User: The target is a type II toxin-antitoxin system PemK/MazF family toxin from Microbacterium.

Target sequence: MTVPIRLGGLYWVPDSAVSLPPRTLKERTLHPKRPFLVISNDEVNTAEEWPIVLGFPLTTSHDFATSFCVKLERGVCPLPEECWVQVPLLQPLAKTKLVEYVGPLAANFVEEVKLKLVTYTDNLS

Starting binder: MRERLRRFAEIFFEGNREFRRLYVEELREFLSFVGRRWEEFKRGGRRSPEEIERELEELLERHRELSEDIAEKALEMAQ

Folding the sequences together gives this model.
Amino acid sequence: MTVPIRLGGLYWVPDSAVSLPPRTLKERTLHPKRPFLVISNDEVNTAEEWPIVLGFPLTTSHDFATSFCVKLERGVCPLPEECWVQVPLLQPLAKTKLVEYVGPLAANFVEEVKLKLVTYTDNLS
Amino acid sequence: MRERLRRFAEIFFEGNREFRRLYVEELREFLSFVGRRWEEFKRGGRRSPEEIERELEELLERHRELSEDIAEKALEMAQ
Repeated sequence: MTVPIRLGGLYWVPDSAVSLPPRTLKERTLHPKRPFLVISNDEVNTAEEWPIVLGFPLTTSHDFATSFCVKLERGVCPLPEECWVQVPLLQPLAKTKLVEYVGPLAANFVEEVKLKLVTYTDNLS
Repeated sequence: MRERLRRFAEIFFEGNREFRRLYVEELREFLSFVGRRWEEFKRGGRRSPEEIERELEELLERHRELSEDIAEKALEMAQ
């Protein structure tokens, strides 16, 4: 079973596979799976025997949506509800955790995510 | 309660300058690890995919512990 991995692709991952606010935070919503946006380049994504992608988890919780998140309204991507790309949570993830392809995120939103990442990491000294 | 969660998220992820600096340094460690292992991989490095995944898991666990400390402080500040 093969999951094609591409920059800008959205994937379901086990919730336990991504780094989120600590699991002991009692207000955290428990889900069996979570969407994840891959942002690593396709040389990395398609390399046989290379086990890591870079990307961002998405949340459906408005309470965890901050000014550095990118909102995806219902209908923007093939997800059942509105969600936010959590740009501050950029993280590496094992390719084996990408269990199901959801679909591509439109290029304009991918570019917005990249700009938020630059802004988030800029001007820190 | 919902307002407290939003304040927590802002402190934890966007925070005052010191928290944001620490969180960005954690991100730099992730990217440095991945970048070094990728360059070794491209040059025919000896680490297996399973070994690289194990190293990633160890790195993520170490940073999870730091993130828990930061989150506790952010929750106190969100009171």

All structures and binding changes here are computed predictions, not experimental observations.

In the first trial, what comes of giving the binder phenylalanine in place of Arg28, methionine in place of Leu56 and leucine in place of Ser67?

Reply: Predicted affinity rises, and this becomes the current lead, on which new mutations are made. In helix 3, Met56 keeps leucine's contacts with target Ile52, Pro92 and Leu93 and adds Ala94, while Leu67 meets target Leu20 where serine had no steady partner. Phe28, in helix 2, just grazes target Thr121. Broader nonpolar contact probably helps, though no mutation can be credited alone.

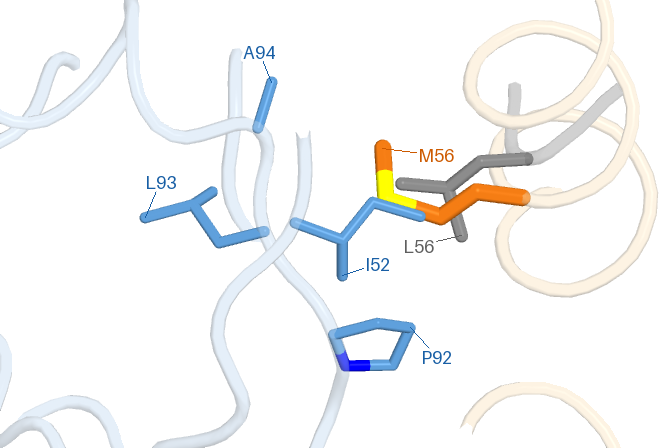
Methionine in place of Leu56 beside target Ile52, Pro92, Leu93 and Ala94, with the old side chain gray, the new one orange and target residues blue. The close-ups each come from a single predicted structure, whose polar contacts are dashed; the text goes by what most predictions agree on, which may be fewer bonds.

User: What about leucine in place of Phe41?

Reply: Predicted affinity falls sharply, so Phe41 stays. Either side chain at this helix 2 position touches target Glu49 and Trp50, and contacts elsewhere are both gained and lost. The unchanged partners don't explain the drop, but a flat aromatic ring may cover the tryptophan better than leucine can.

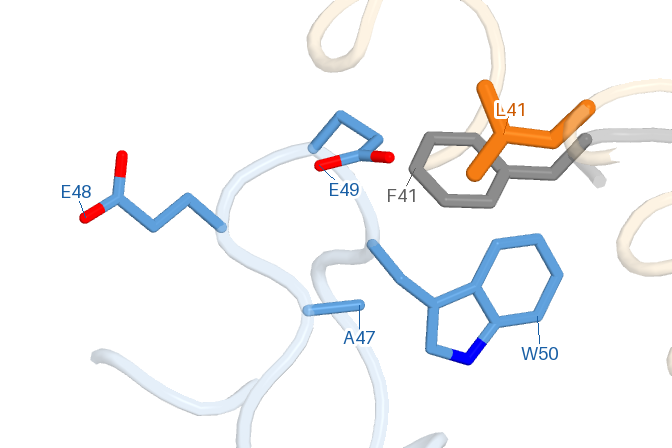
Leucine in place of Phe41, near target Glu49 and Trp50.

User: And isoleucine in place of Tyr23?

Reply: This design is predicted to bind better and becomes the current lead. Tyrosine, in helix 2, touched target Pro88 and Tyr120 and hydrogen-bonded to the Pro88 backbone; isoleucine keeps only Tyr120. Among other shifts, binder Phe12 and Phe13 gain contact with target Pro21, and Phe13 forms a backbone hydrogen bond with target Tyr120. The smaller side chain may let helix 1 settle more favorably.

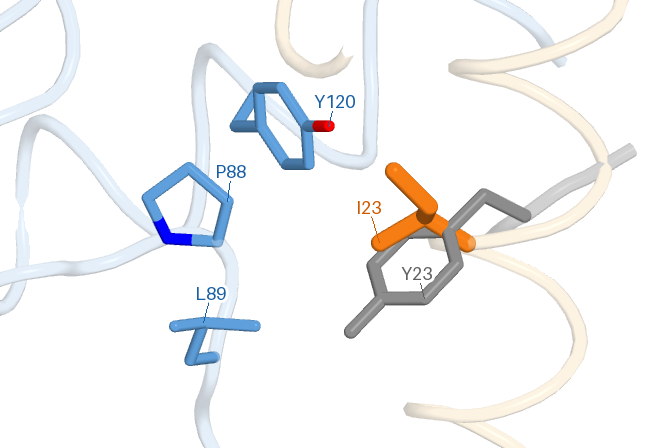
Isoleucine in place of Tyr23, with target Pro88, Leu89 and Tyr120.

User: How do valine in place of Ile23, histidine in place of Leu60 and tryptophan in place of Ala71 fare?

Reply: Predicted affinity falls, and the current lead stands. Val23 still touches target Tyr120. In helix 3, His60 trades leucine's nonpolar contact with target Pro92 for contact with Gln91 and hydrogen bonds to Ser19 and the Pro92 backbone. Trp71 extends beyond target Pro22 to Pro21 and Phe64, while binder Arg2 and Phe13 lose interactions. Burying polar histidine or crowding helix 1 could be responsible.

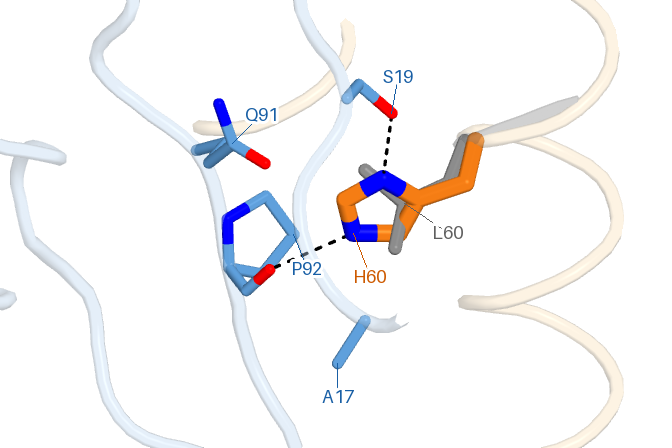
Histidine in place of Leu60, near target Ser19, Gln91 and Pro92.

User: What happens with phenylalanine in place of Ile23, leucine in place of Phe41 and valine in place of Leu60?

Reply: The variant is predicted to bind worse and is set aside. Each position keeps its target partners: Tyr120 for Phe23, Glu49 and Trp50 for Leu41, and Pro92 for Val60. Leu41 is a likely contributor, given its effect alone, but the other mutations' shares are unknown.

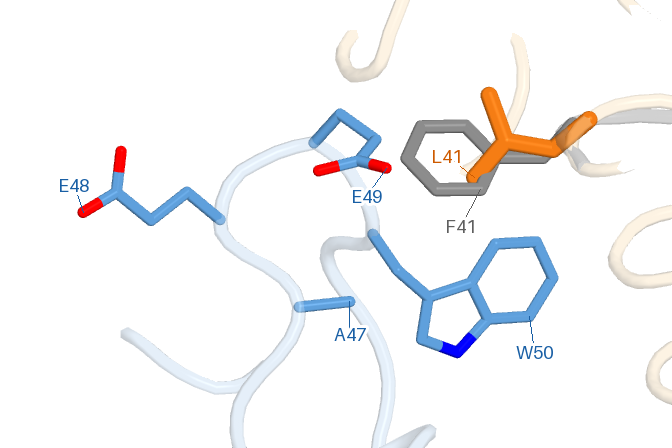
Leucine in place of Phe41, alongside target Ala47 through Trp50.

User: What does serine in place of Ala71 do?

Reply: Predicted affinity is about the same, so the current lead keeps alanine. Both small side chains rest against target Pro22, and the added hydroxyl finds no hydrogen bond to the target.

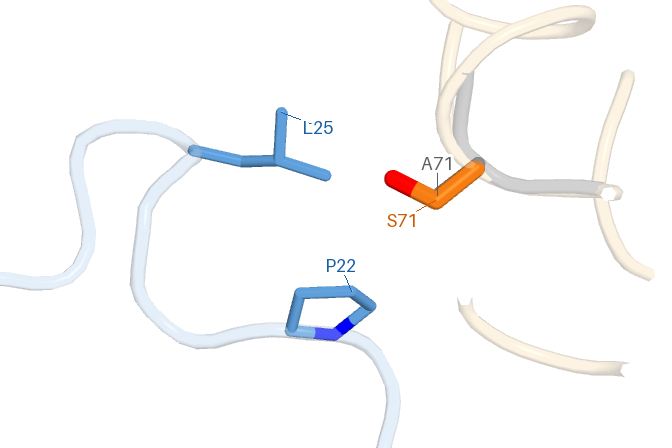
Serine in place of Ala71, with target Pro22 and Leu25.

User: And leucine in place of Glu53?

Reply: Predicted affinity holds level, and Glu53 stays. In helix 3, glutamate touches target Pro51, while leucine also reaches Ile52 and Ala94. Extra nonpolar contacts evidently don't guarantee a gain.

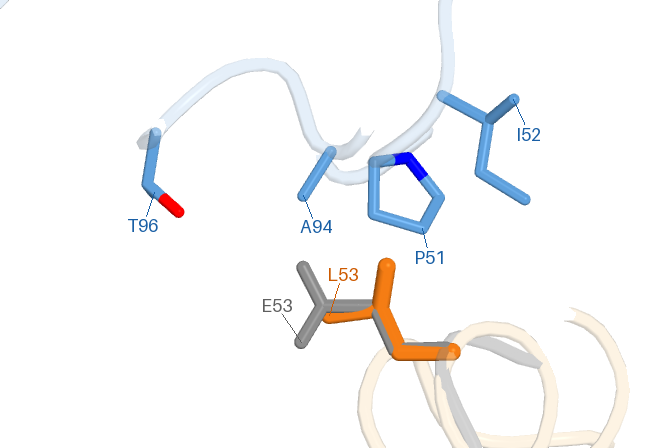
Leucine in place of Glu53, near target Pro51, Ile52 and Ala94.

User: What about isoleucine in place of Leu27, arginine in place of Glu68 and valine in place of Ala78?

Reply: Predicted affinity rises, and all three mutations enter the current lead. In helix 2, Ile27 retains leucine's contacts with target Pro88, Leu90 and Tyr120 and adds Leu117 and Thr121. Arg68, in helix 3, touches target Pro22 as glutamate did, and position 78, near the chain's end, has no steady contact either way. Isoleucine's branching may suit this largely hydrophobic patch, though the trial doesn't isolate it.

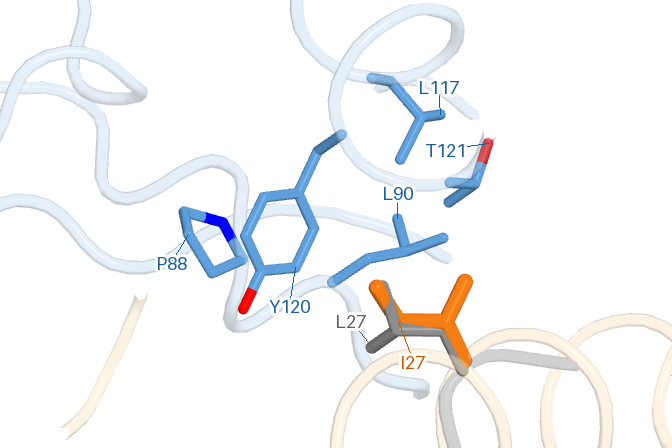
Isoleucine in place of Leu27, among target Pro88, Leu90, Leu117, Tyr120 and Thr121.

User: How does methionine in place of Pro49 fare?

Reply: It is predicted to bind about as well as the current lead, which keeps proline. Both residues, early in helix 3, lie against target Glu49 and Pro51, so the longer side chain finds nothing new.

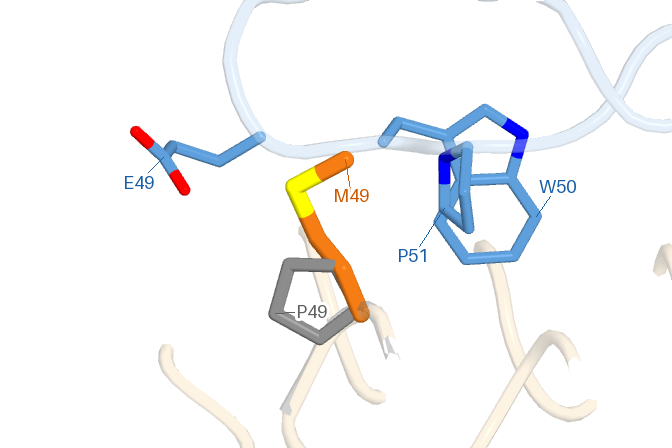
Methionine in place of Pro49, beside target Glu49, Trp50 and Pro51.

User: What follows from asparagine in place of Glu14, methionine in place of Ile27 and methionine in place of His63?

Reply: Predicted affinity falls, so none is kept. In the loop after helix 1, Asn14 retains glutamate's contact with target Phe68 and a hydrogen bond to Ser67, but loses those to Thr66 and the Ser67 backbone. Met27 gives up target Thr121. Met63, in helix 3, reaches target Leu89 and Gln91 but loses histidine's hydrogen bond to Ser19. Any of these losses might contribute.

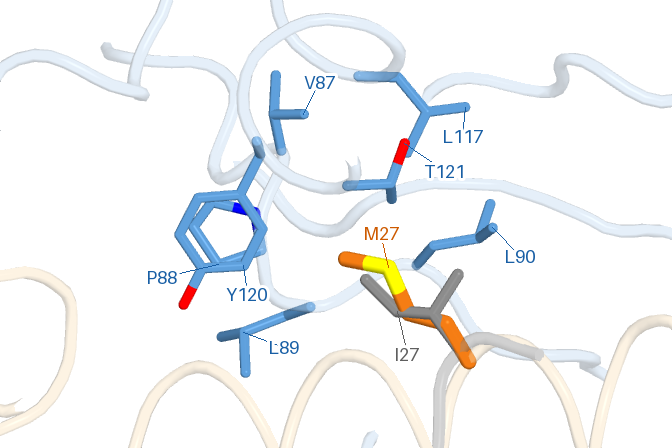
Methionine in place of Ile27, among target Pro88, Leu90, Leu117, Tyr120 and Thr121.

User: And alanine in place of Val24?

Reply: There is little change in predicted affinity, and Val24 remains. Valine contacts target Tyr120 and Thr121, whereas alanine contacts Thr121 and Leu124. This helix 2 position seems to tolerate a smaller side chain.

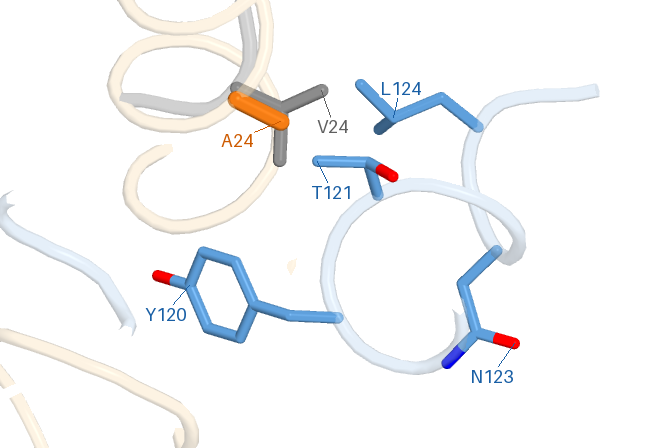
Alanine in place of Val24, near target Tyr120, Thr121 and Leu124.

User: What about threonine in place of Phe28?

Reply: Predicted affinity hardly moves, so the current lead is unchanged. Phenylalanine touches target Thr121, while threonine makes no lasting contact. The ring appears dispensable here, which hints that Met56 or Leu67 mattered more in the first trial.

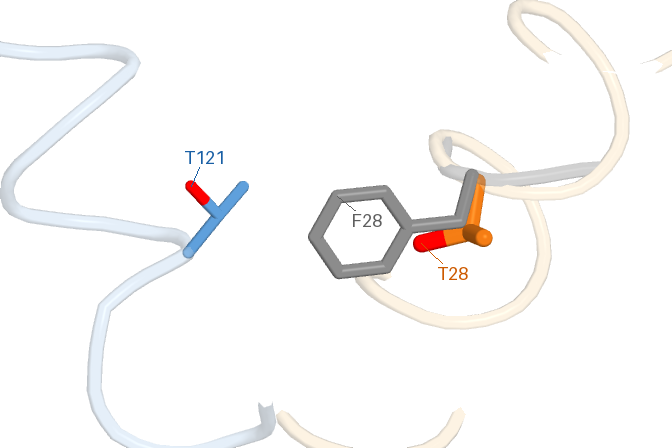
Threonine in place of Phe28, with target Thr121.

User: How do leucine in place of Phe30, lysine in place of Arg37 and tyrosine in place of Leu60 turn out?

Reply: The design is predicted to bind far worse and is dropped. In helix 2, Leu30 keeps target Pro92 but loses Gln91, and Lys37 touches target Trp50 as arginine did. Tyr60 also loses target Gln91, while adding a hydrogen bond to the Pro92 backbone. Binder Ile27 parts from target Pro88 and Tyr120, so reshaping the side chains around Pro92 may disturb the neighboring patch, though the blame can't be divided.

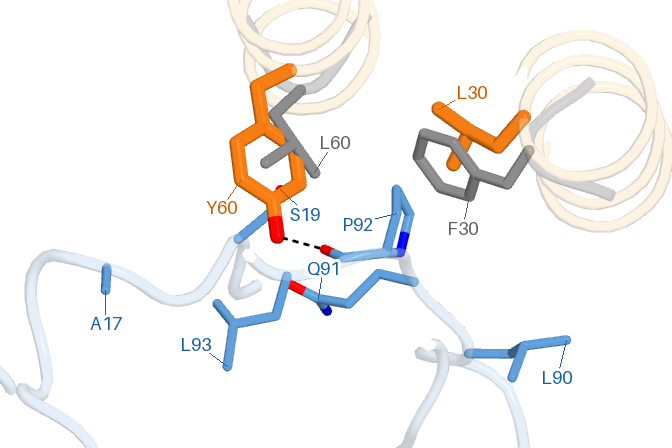
Tyrosine in place of Leu60 and leucine in place of Phe30, around target Gln91 and Pro92.

User: What does serine in place of Ala71 do in the current lead?

Reply: Again predicted affinity is essentially unchanged, and alanine stays. Contact with target Pro22 persists. Binder Arg2 loses its salt bridge to target Asp63 at no evident cost.

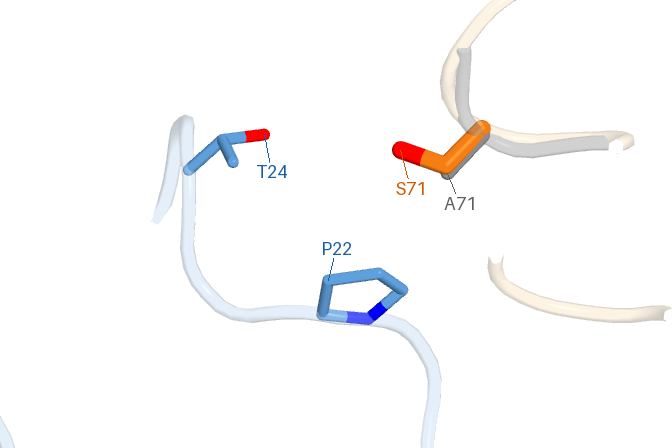
Serine in place of Ala71, with target Pro22 and Thr24.

User: And valine in place of Pro49?

Reply: The two designs are predicted to bind similarly, so proline is retained. Valine keeps target Pro51 but loses Glu49, suggesting that this contact adds little.

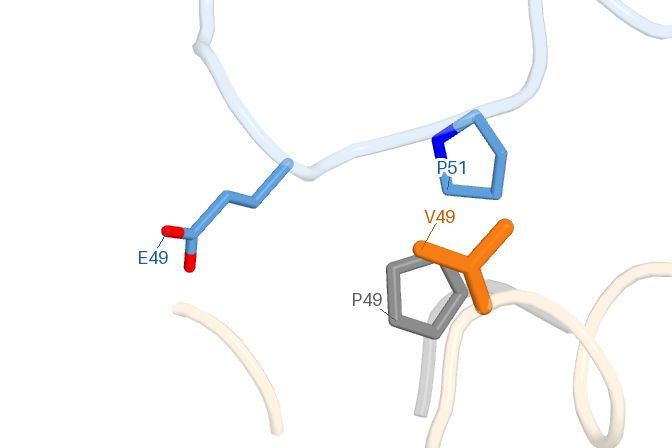
Valine in place of Pro49, beside target Glu49 and Pro51.

User: What happens with lysine in place of Arg2?

Reply: Predicted affinity stays about level, and Arg2 remains. Arginine, in helix 1, forms a salt bridge with target Asp63, whereas lysine has no steady partner. The bridge may be worth little because water competes for exposed charges.

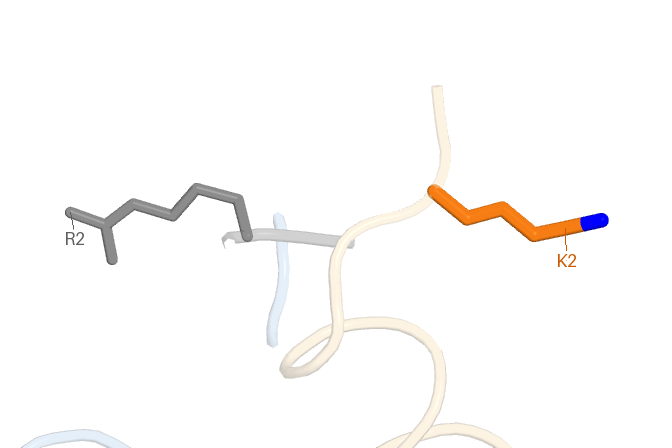
Lysine in place of Arg2, with the old binder laid onto the new pose and no target residue close enough to draw.

User: What about serine in place of Glu14, lysine in place of Arg20 and glutamine in place of Arg68?

Reply: No clear change in predicted affinity results, and the current lead stands. Ser14 keeps target Phe68 but loses the hydrogen bonds to Thr66 and Ser67. Lys20, in helix 2, still touches target Tyr120 but loses Phe68 and the hydrogen bonds to the Thr119 and Tyr120 backbone. Gln68 keeps target Pro22. These bonds look replaceable, which weakens the case against Asn14 earlier.

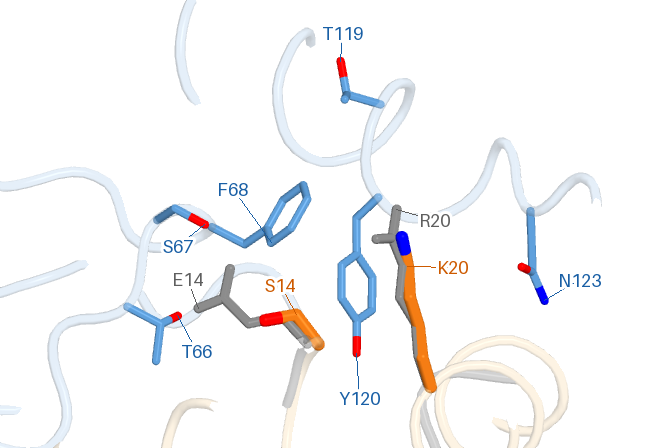
Lysine in place of Arg20 and serine in place of Glu14, near target Thr66, Ser67, Phe68, Thr119 and Tyr120.

User: How do tyrosine in place of Phe28, glutamate in place of Val34 and serine in place of Pro49 fare?

Reply: The variant is predicted to bind much like the current lead and isn't adopted. Tyr28 and Ser49 turn simple contacts with target Thr121 and Glu49, respectively, into hydrogen bonds to their backbones. Glu34, in helix 2, touches target Leu54 as valine did. Each mutation may be neutral, or the new bonds may offset placing a charge beside leucine.

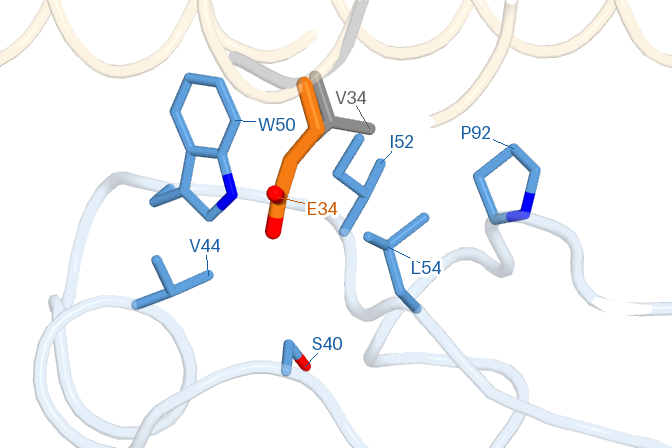
Glutamate in place of Val34, near target Val44, Trp50, Ile52 and Leu54.

User: Which design is best overall, and what does this target want from a binder?

Reply: The best comes from the eighth trial and is predicted to bind far better than the start, with a confidently modelled interface. Its new residues are Ile23, Ile27, Phe28, Met56, Leu67, Arg68 and Val78.

Final binder: MRERLRRFAEIFFEGNREFRRLIVEEIFEFLSFVGRRWEEFKRGGRRSPEEIEREMEELLERHRELLRDIAEKALEMVQ

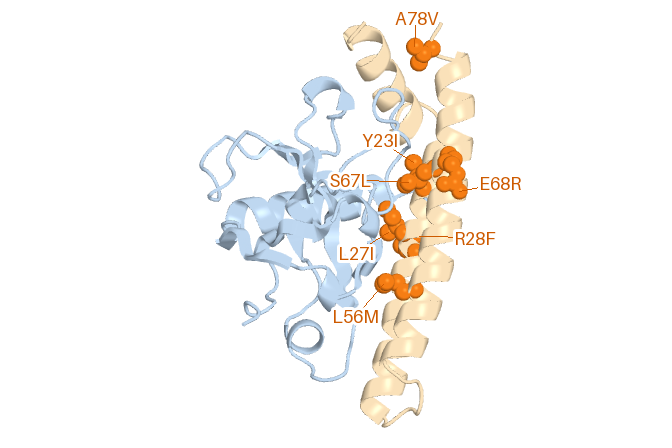
The final complex, with the target pale blue, the binder pale orange and side chains that differ from the start as orange spheres.

The predictions favor a broad, closely fitted nonpolar face. Single mutations give the firmest evidence: aromatic Phe41 over leucine against target Trp50, and compact Ile23 over tyrosine beside target Tyr120. Combined mutations suggest branched Ile27 among target Leu90, Leu117 and Tyr120, flexible Met56 across target Ile52 and Ala94, Leu67 against target Leu20, and Phe30 with Leu60 around target Gln91 and Pro92. Binder Phe13 and Trp38 also make extensive contacts but are never varied.

Binder positions 2, 24, 28, 49, 53 and 71 tolerate the single mutations tried, and the hydrogen bonds from positions 14 and 20 appear optional. The predictions argue against leucine at binder position 41 and, less certainly, against replacing Leu60, since predicted affinity falls in every combination that does so. They favor preserving the shape of the nonpolar contacts over trading it for extra hydrogen bonds.